How does a binder grip a surface where greasy side chains lie among polar groups and charges? This site on the thiamine biosynthesis protein ThiS, from Xanthomonadaceae, mixes phenylalanine, leucine and alanine with serine, glutamine, aspartate and arginine across its strands and loops. The binder is a nanobody. Every structure and outcome here is computed, and none rests on a binding measurement.

Target sequence: MKVEVSLFGAFRGHEPGDRVALTLPEGARVAELREALTQHAQVHWPAAGSALLKYSAFASQSDVLREADALPADGQMAVLPPVSGG

Starting nanobody, numbered sequentially along the chain: EVQLVESGGGVVQPGGSLRLSCAASGFPLSTKFTYWYRQAAGIERELIASIILDVLIDYVDSVKGRFTISRDNSENTMYLQMNSLRAEDTGLYYCAALKNLRNPTDPSNKYWGQGTLVTVSS

Co-folded model of the target and the binder:
Amino acid sequence: MKVEVSLFGAFRGHEPGDRVALTLPEGARVAELREALTQHAQVHWPAAGSALLKYSAFASQSDVLREADALPADGQMAVLPPVSGG
Amino acid sequence: EVQLVESGGGVVQPGGSLRLSCAASGFPLSTKFTYWYRQAAGIERELIASIILDVLIDYVDSVKGRFTISRDNSENTMYLQMNSLRAEDTGLYYCAALKNLRNPTDPSNKYWGQGTLVTVSS
């Protein structure tokens, strides 16, 4: 399945257009997306950026999703960095 | 059915403050990626602040520490508190909400208000 991840907050500026396209197995969930994006980021982003993915929220257009949730049928996702203390 | 209506714009001296409001109807703001933009004459609209779902609040560097974005979900209204205003803050201020994630930077993929004018002049 094809998934496009839009980058927000501290993740902006790491990719052209602030988006990453990934190919995942059919039936992939948020956990599989987090891992795939993390592997991509370990190659392409500064280490501080890829480390944030462990603590980041993944969302559809309207909902924050849980680790075990299925990905939206339209394959459109957002990754949101953790809220800082200030 | 879907509407965003900005208010609170006006004329203010440098160093002054204004609070803008964005009242939404037809959808809950809490379920959307929501933004404040501004547009100075002759310039493209500029993103200045965002509230994304209930997770992320973000600002561009030029307004950090001076502007505060917030949202009252019970009134379905988003706010922009603008302090320490400067002449370069003059412009038309828009609120916006993202329709979907397919093309999130495309202006046609957002709902827009009509804007509220802020003029900072001595």

At the start, Phe33 in the binder's CDR1 loop and Ile52 and Leu56 in CDR2 gather around the target's Phe8. From CDR3, Leu101 lies against the target strand running from Gln76 to Ala78. Each step alters the working design, meaning the best so far, and is judged against it.

Would you keep the Leu53→Thr/Asp58→Ser variant or drop it? Drop it; predicted binding suffers badly. In CDR2, Leu53 rests against the target's Ser62, and Asp58 forms a salt bridge with its Arg12. The variant cannot be placed reliably on the target. Shrinking a hydrophobic side chain and removing a charge could each contribute, and this step cannot separate them.

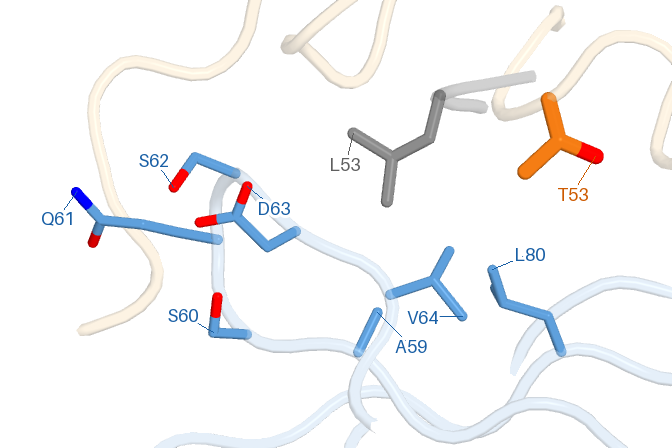
Leu53→Thr is overlaid on the earlier pose near target Ser62 and Val64, with the old side chain gray, the new one orange and target residues blue. Here and below, any dashes link polar atoms that lie close in one sampled model; the text follows the consensus of the predictions, so the two can differ.

For Leu101→Tyr, which way does binding move? Steeply downward, by prediction. Leu101 nestles among target Ser60, Gln61, Gln76, Met77 and Ala78, while its backbone hydrogen-bonds to Arg19. No dependable pose emerges with tyrosine, whose rigid ring may not fit that space.

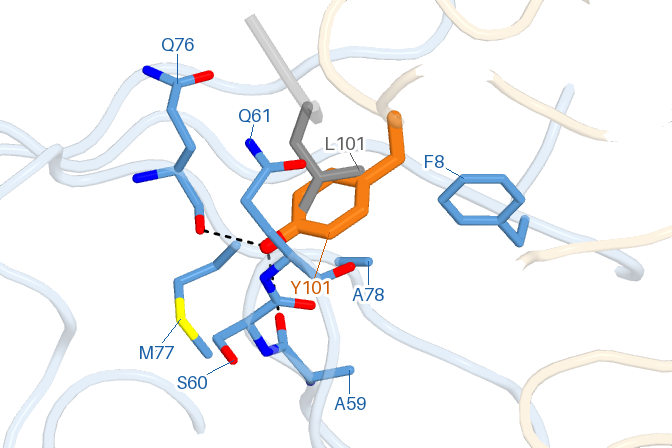
Leu101→Tyr is shown with target Phe8, Gln61 and Ala78.

Would Leu101→Lys be preferred over the working design? No, the working design is predicted to bind far better. Lysine is flexible, yet it too leaves the pose uncertain. A plausible cost is stripping water from its charged tip where leucine meets the target's Met77 and Ala78.

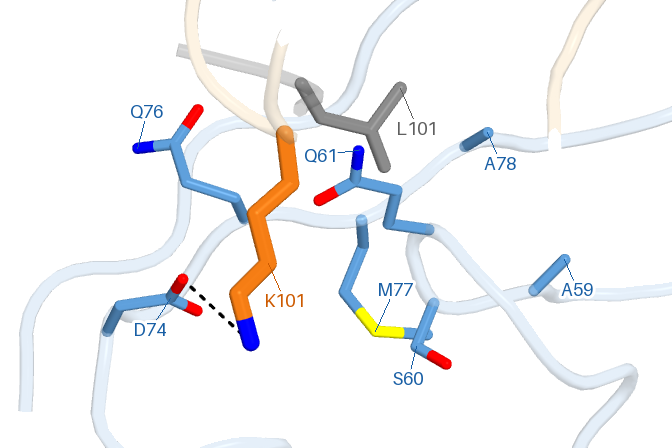
Leu101→Lys appears beside target Gln61, Asp74 and Met77.

Is Leu53→Asn/Pro104→Gly one to keep or to drop? Drop it; modelled binding falls sharply. The changes replace the side chains touching target Ser62 and Arg19, respectively, and no trustworthy pose results. Asparagine is more polar than leucine, and glycine may loosen CDR3, so either could be responsible.

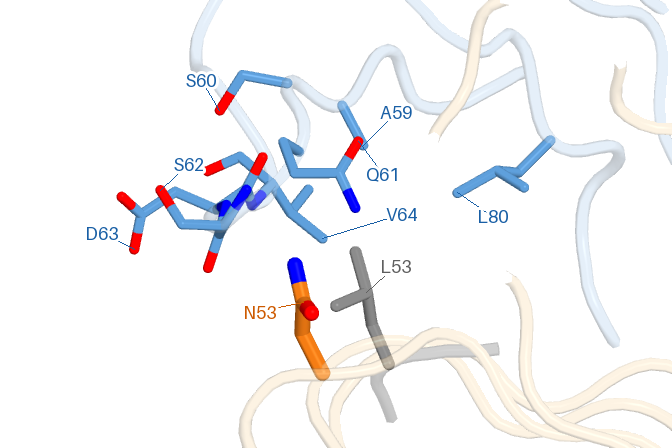
Leu53→Asn is drawn near target Ser62, Asp63 and Val64.

In which direction does Asn100→Ser/Leu101→His take binding? Downward; it is predicted to deteriorate. Asn100 only grazes the target's Gln61, whereas Leu101 is closely surrounded. A polar ring at 101 is therefore the likelier cause, although the changes come together and their new contacts are uncertain.

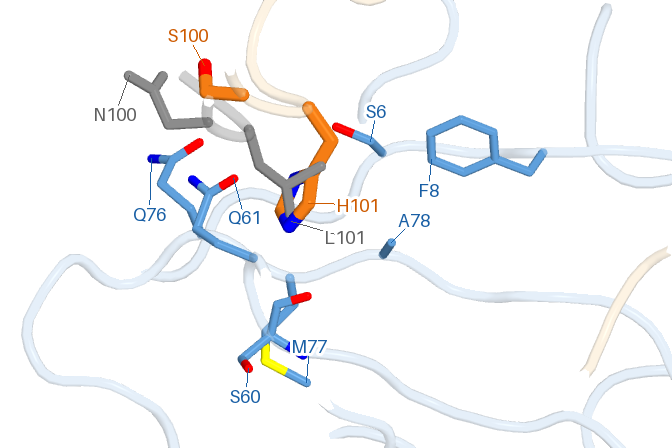
Asn100→Ser/Leu101→His is shown among target Phe8, Gln61 and Met77.

Would you choose Leu53→Trp over the working design? No, its expected binding is much poorer. Tryptophan keeps the position beside target Ser62 hydrophobic but adds considerable bulk, and the variant finds no convincing placement. All three replacements of Leu53 so far might reflect a need for its size and greasiness together, though only this one is tested alone.

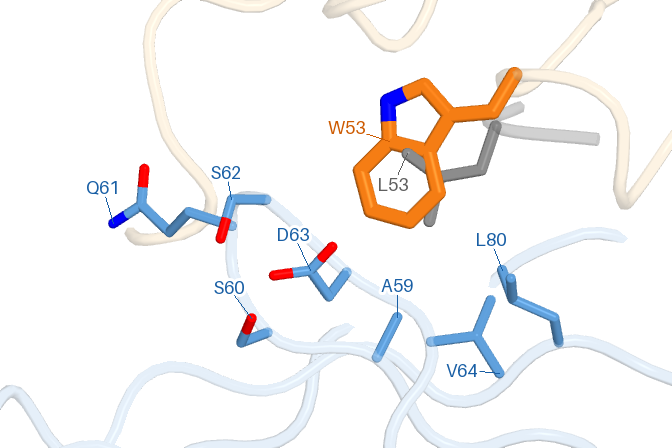
Leu53→Trp appears with target Ser62, Val64 and Leu80.

Would you keep Pro104→His or drop it? Keep it; predicted binding improves, and this becomes the working design. Proline leans on the target's Arg19, while histidine lies against Ser6 and Phe8 and hydrogen-bonds to the backbone of Asp18. A ring that can both pack and hydrogen-bond seems suited to this mixed patch.

The neighboring backbone also changes partners. Binder Lys99, Leu101 and Arg102 gain backbone hydrogen bonds to target Gln61, Ser6 and Gln76, respectively. Leu101 and Arg102 give up theirs to Arg19, and Leu101 leaves the target's Ser60.

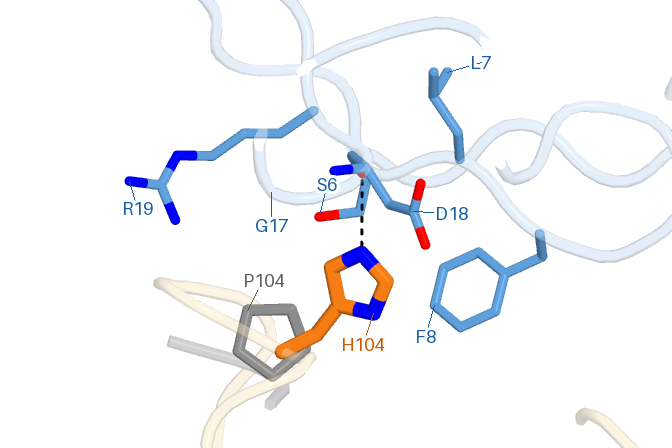
Pro104→His is drawn with target Ser6, Phe8, Asp18 and Arg19.

Which way does binding go with Arg102→Phe/His104→Phe? Downward, in the prediction. Phe102 touches target Asp74 and Gln76 but lacks arginine's backbone hydrogen bond to Gln76. Phe104 covers target Ser6, Phe8, Asp18 and Arg19 but cannot make histidine's hydrogen bond. Binder Lys99 and Asn103 lose their bonds to Gln61 and Arg19, and the Leu101 backbone switches from Ser6 back to Arg19. Extra packing apparently fails to repay the lost polar contacts.

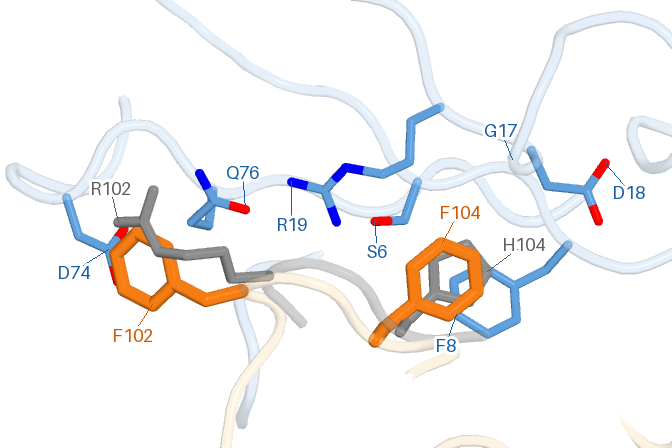
Arg102→Phe/His104→Phe is shown beside target Phe8, Arg19 and Gln76.

Would Thr31→Phe/Asn100→Arg be preferred over the working design? Yes, it is predicted to bind better, and both changes carry forward. Thr31 brushes target Gln61 and Ser62, Phe31 makes no lasting contact, and position 100 just skims Gln61 either way, so local contacts do not explain the gain. Elsewhere, binder Leu53 reaches target Val64, and His104 bonds to the backbone of target Leu7. The salt bridge from Asp58 to target Arg12 disappears, suggesting that it is dispensable here.

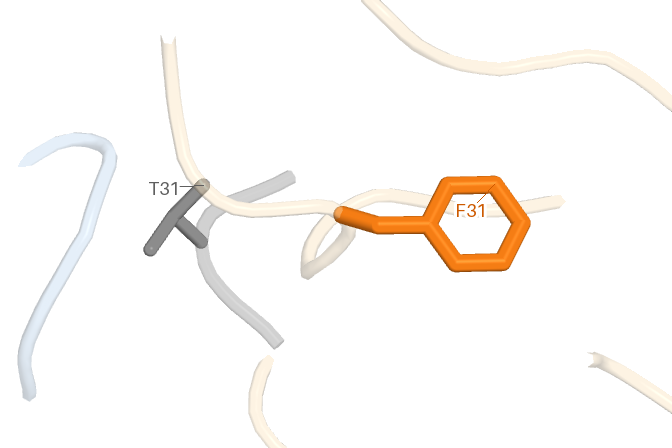
Thr31→Phe is shown with the old binder overlaid on the new pose and no target residue near enough to draw.

Should Phe33→Thr be kept or dropped? Dropped; computed binding suffers greatly. Phenylalanine spans target Phe8, Gln61 and Ala78, while threonine holds none of them, probably for lack of reach. Binder Leu53 also loses Asp63 and Val64, and Leu56 loses Phe8. The binder's Phe31 settles onto target Gln61, Ser62 and Asp63, evidently without making up the difference.

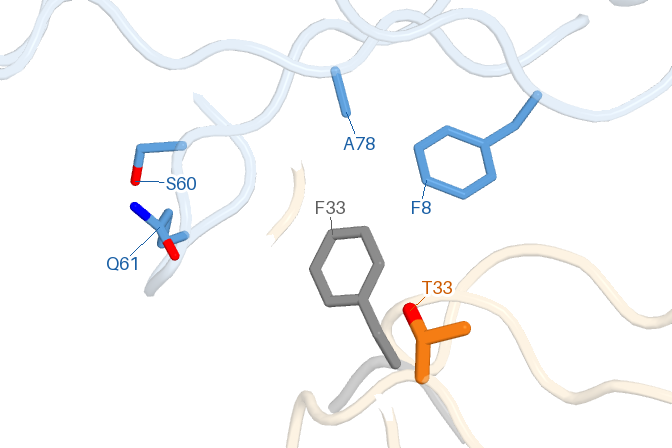
Phe33→Thr appears with target Phe8, Gln61 and Ala78.

For Asp54→Arg/His104→Pro, what is the direction of any shift in binding? Sharply downward, as modelled, with no reliable pose. Restoring proline removes the ring that meets target Ser6 and Phe8 and bonds to Leu7. Asp54 has no stable target contact, but reversing its charge could disturb CDR2, so the blame cannot be assigned.

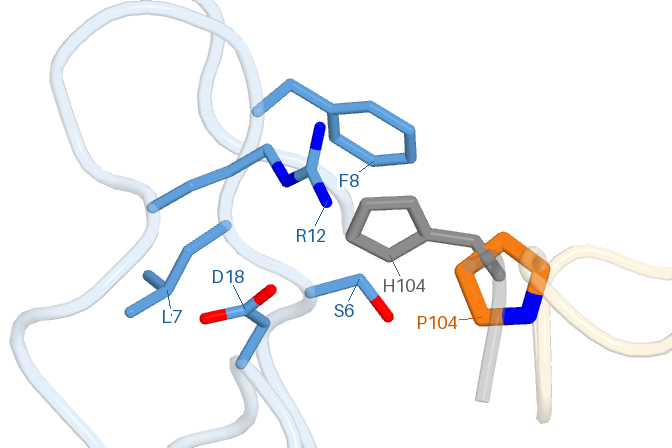
His104→Pro is drawn near target Ser6, Leu7 and Phe8.

Is His104→Ser preferable to the working design? No, the working design is expected to bind better. Serine keeps none of histidine's contacts with target Ser6, Leu7 and Phe8, and binder Asn103 loses its hydrogen bond to Arg19. Polarity alone seems insufficient when the side chain is this short.

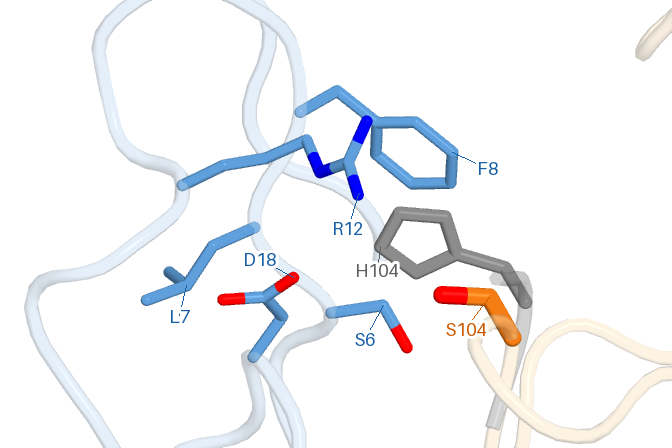
His104→Ser is shown with target Ser6, Leu7 and Phe8.

Would you keep Leu56→Phe or drop it? Either way; predicted binding hardly shifts, so leucine stays. The ring retains target Leu80 and Pro81 and trades Phe8 for Gly9, while binder Val55 moves from Leu80 to Val64. One hydrophobic arrangement seems about as good as the other.

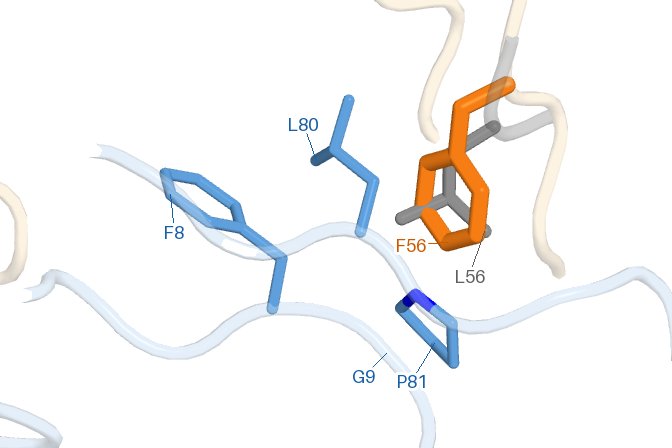
Leu56→Phe appears beside target Phe8, Gly9, Leu80 and Pro81.

Which way does Lys32→Asn move binding? Far downward, by prediction. This CDR1 lysine makes only glancing contact with target Gln61 and Ser62, yet the variant has no credible pose. The contacts do not account for so large an effect.

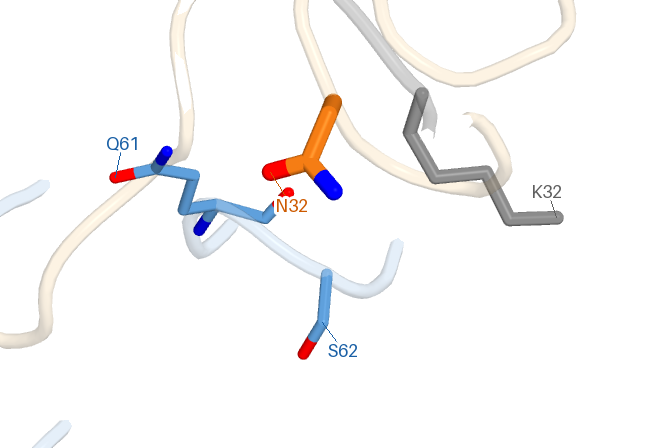
Lys32→Asn is overlaid on the earlier pose beside target Gln61 and Ser62.

Would Leu101→Trp/Arg102→Lys be favored over the working design? No, its modelled binding is far weaker, and its placement is uncertain. Leu101 now fits among target Phe8, Gln61, Gln76, Met77 and Ala78, and Arg102 lies against target Glu4. Since lysine preserves the charge, crowding by tryptophan is the more plausible cause, echoing tyrosine, though this step does not isolate it.

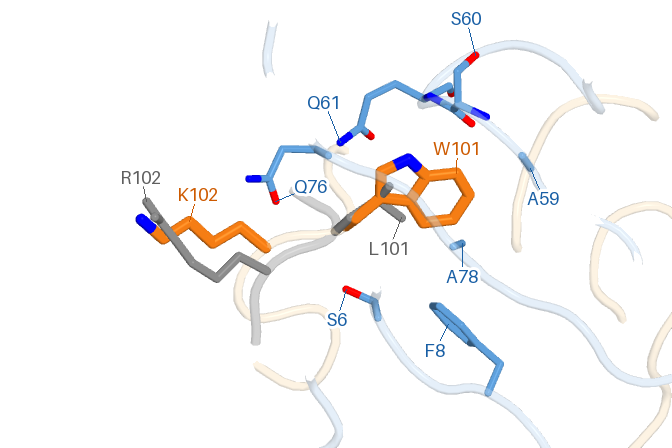
Leu101→Trp/Arg102→Lys is drawn with target Phe8, Gln61 and Gln76.

Is Phe33→His one to keep or to drop? Drop it; predicted binding suffers severely. Histidine still touches the target's Phe8 but lets go of Gln61 and Ala78. Binder Leu53 loses Asp63 and Val64, and His104 loses its bond to Leu7. Taken with threonine, this suggests that position 33 needs a large, nonpolar surface.

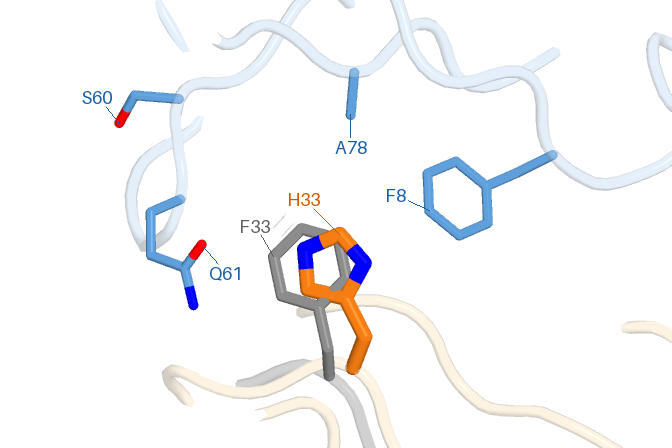
Phe33→His is shown among target Phe8, Gln61 and Ala78.

For Leu101→Met, does binding move up or down? Neither to any clear degree in the prediction, so leucine remains. Methionine keeps the backbone hydrogen bond to target Ser6 and the packing against Phe8, Gln61, Met77 and Ala78, exchanging contact with Gln76 for Ser6. Binder Leu98 gains a backbone bond to Gln61. Unlike lysine or the rings, methionine is both nonpolar and pliable, which probably lets it substitute.

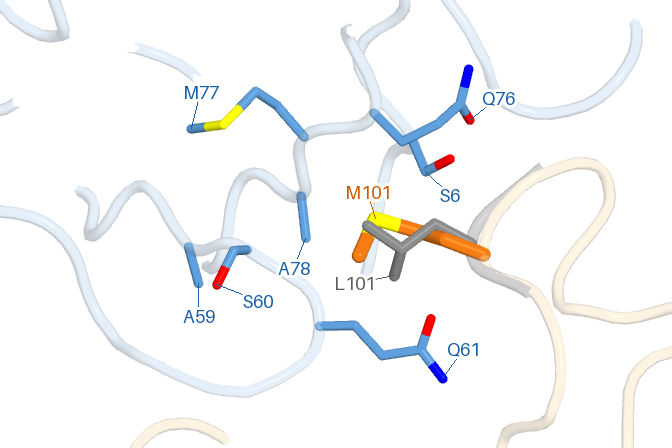
Leu101→Met appears with target Ser6, Gln61, Met77 and Ala78.

Would Pro107→Leu be preferred over the working design? Yes, it is computed to bind better, and the change is kept. Neither residue holds a contact with the target. However, binder Leu98 gains a backbone hydrogen bond to Gln61, and Arg102 and His104 come to rest against target Arg19 and Arg12, respectively. Removing proline's backbone constraint may let CDR3 settle more closely.

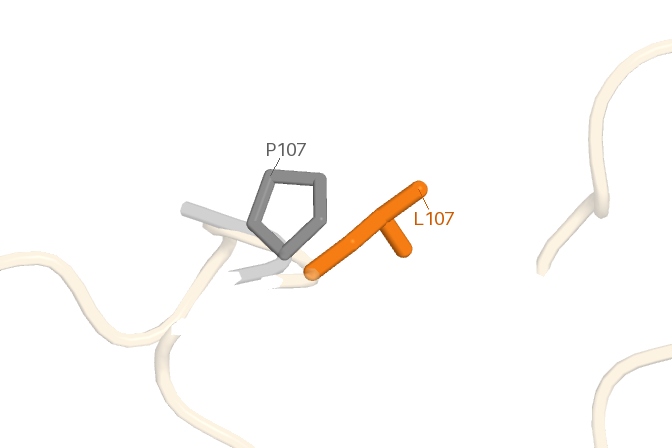
Pro107→Leu is shown with no target residue close enough to draw.

Would you keep Ile52→Val or drop it? Either way; expected binding is about the same, and isoleucine stays. Valine is a carbon smaller but still meets target Phe8 and Leu80, so that carbon appears unnecessary. Binder Leu29 picks up contact with target Gln61 without evident benefit.

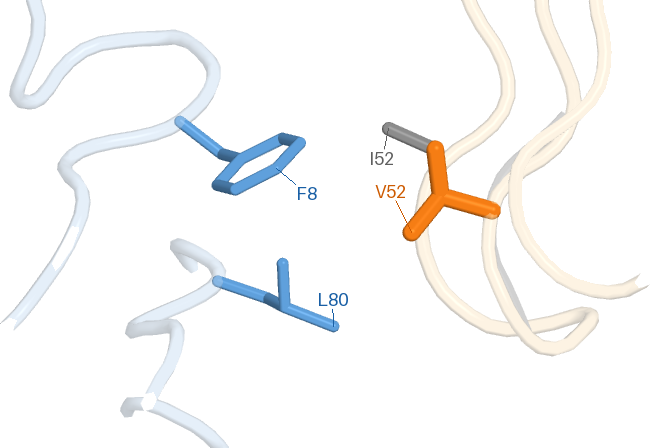
Ile52→Val is drawn beside target Phe8 and Leu80.

The best design overall carries Thr31→Phe/Asn100→Arg/Pro104→His/Pro107→Leu. It is predicted to bind far better than the starting nanobody, and its interface is modelled with confidence.

Final sequence: EVQLVESGGGVVQPGGSLRLSCAASGFPLSFKFTYWYRQAAGIERELIASIILDVLIDYVDSVKGRFTISRDNSENTMYLQMNSLRAEDTGLYYCAALKRLRNHTDLSNKYWGQGTLVTVSS

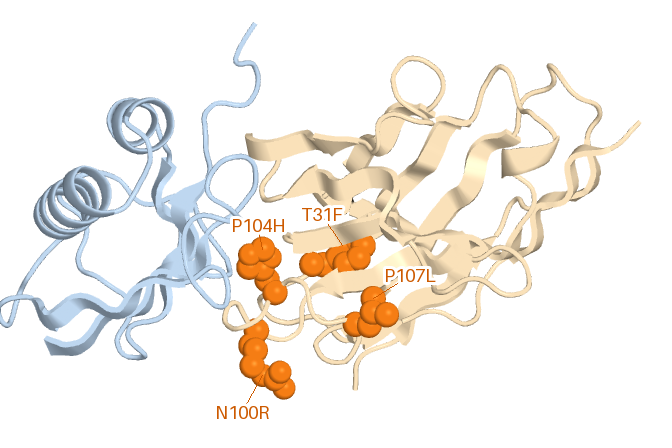
The whole final complex shows the target in pale blue and the binder in pale orange, with side chains that differ from the start as orange spheres.

What, then, does this target want? The predictions favor a hydrophobic cluster around its Phe8, Ala78 and Leu80, built on the binder's phenylalanine at 33 and a flexible, nonpolar leucine or methionine at 101. Ile52, Leu53, Val55 and Leu56 extend the packing, with valine tolerated at 52 and phenylalanine at 56. Alongside, they favor histidine at 104, which combines packing with a hydrogen bond to the target's backbone, and leucine over proline at 107. In the final model, CDR3 also offers backbone hydrogen bonds to target Ser6 and Gln61, a salt bridge from Arg102 to Glu4, and a hydrogen bond from Asn103 to Arg19.

The predictions disfavor rings or a positive charge at binder position 101, smaller polar residues at 33, tryptophan at 53 and serine at 104. They also favor keeping Lys32 over asparagine, a reminder that a residue with little target contact can still matter.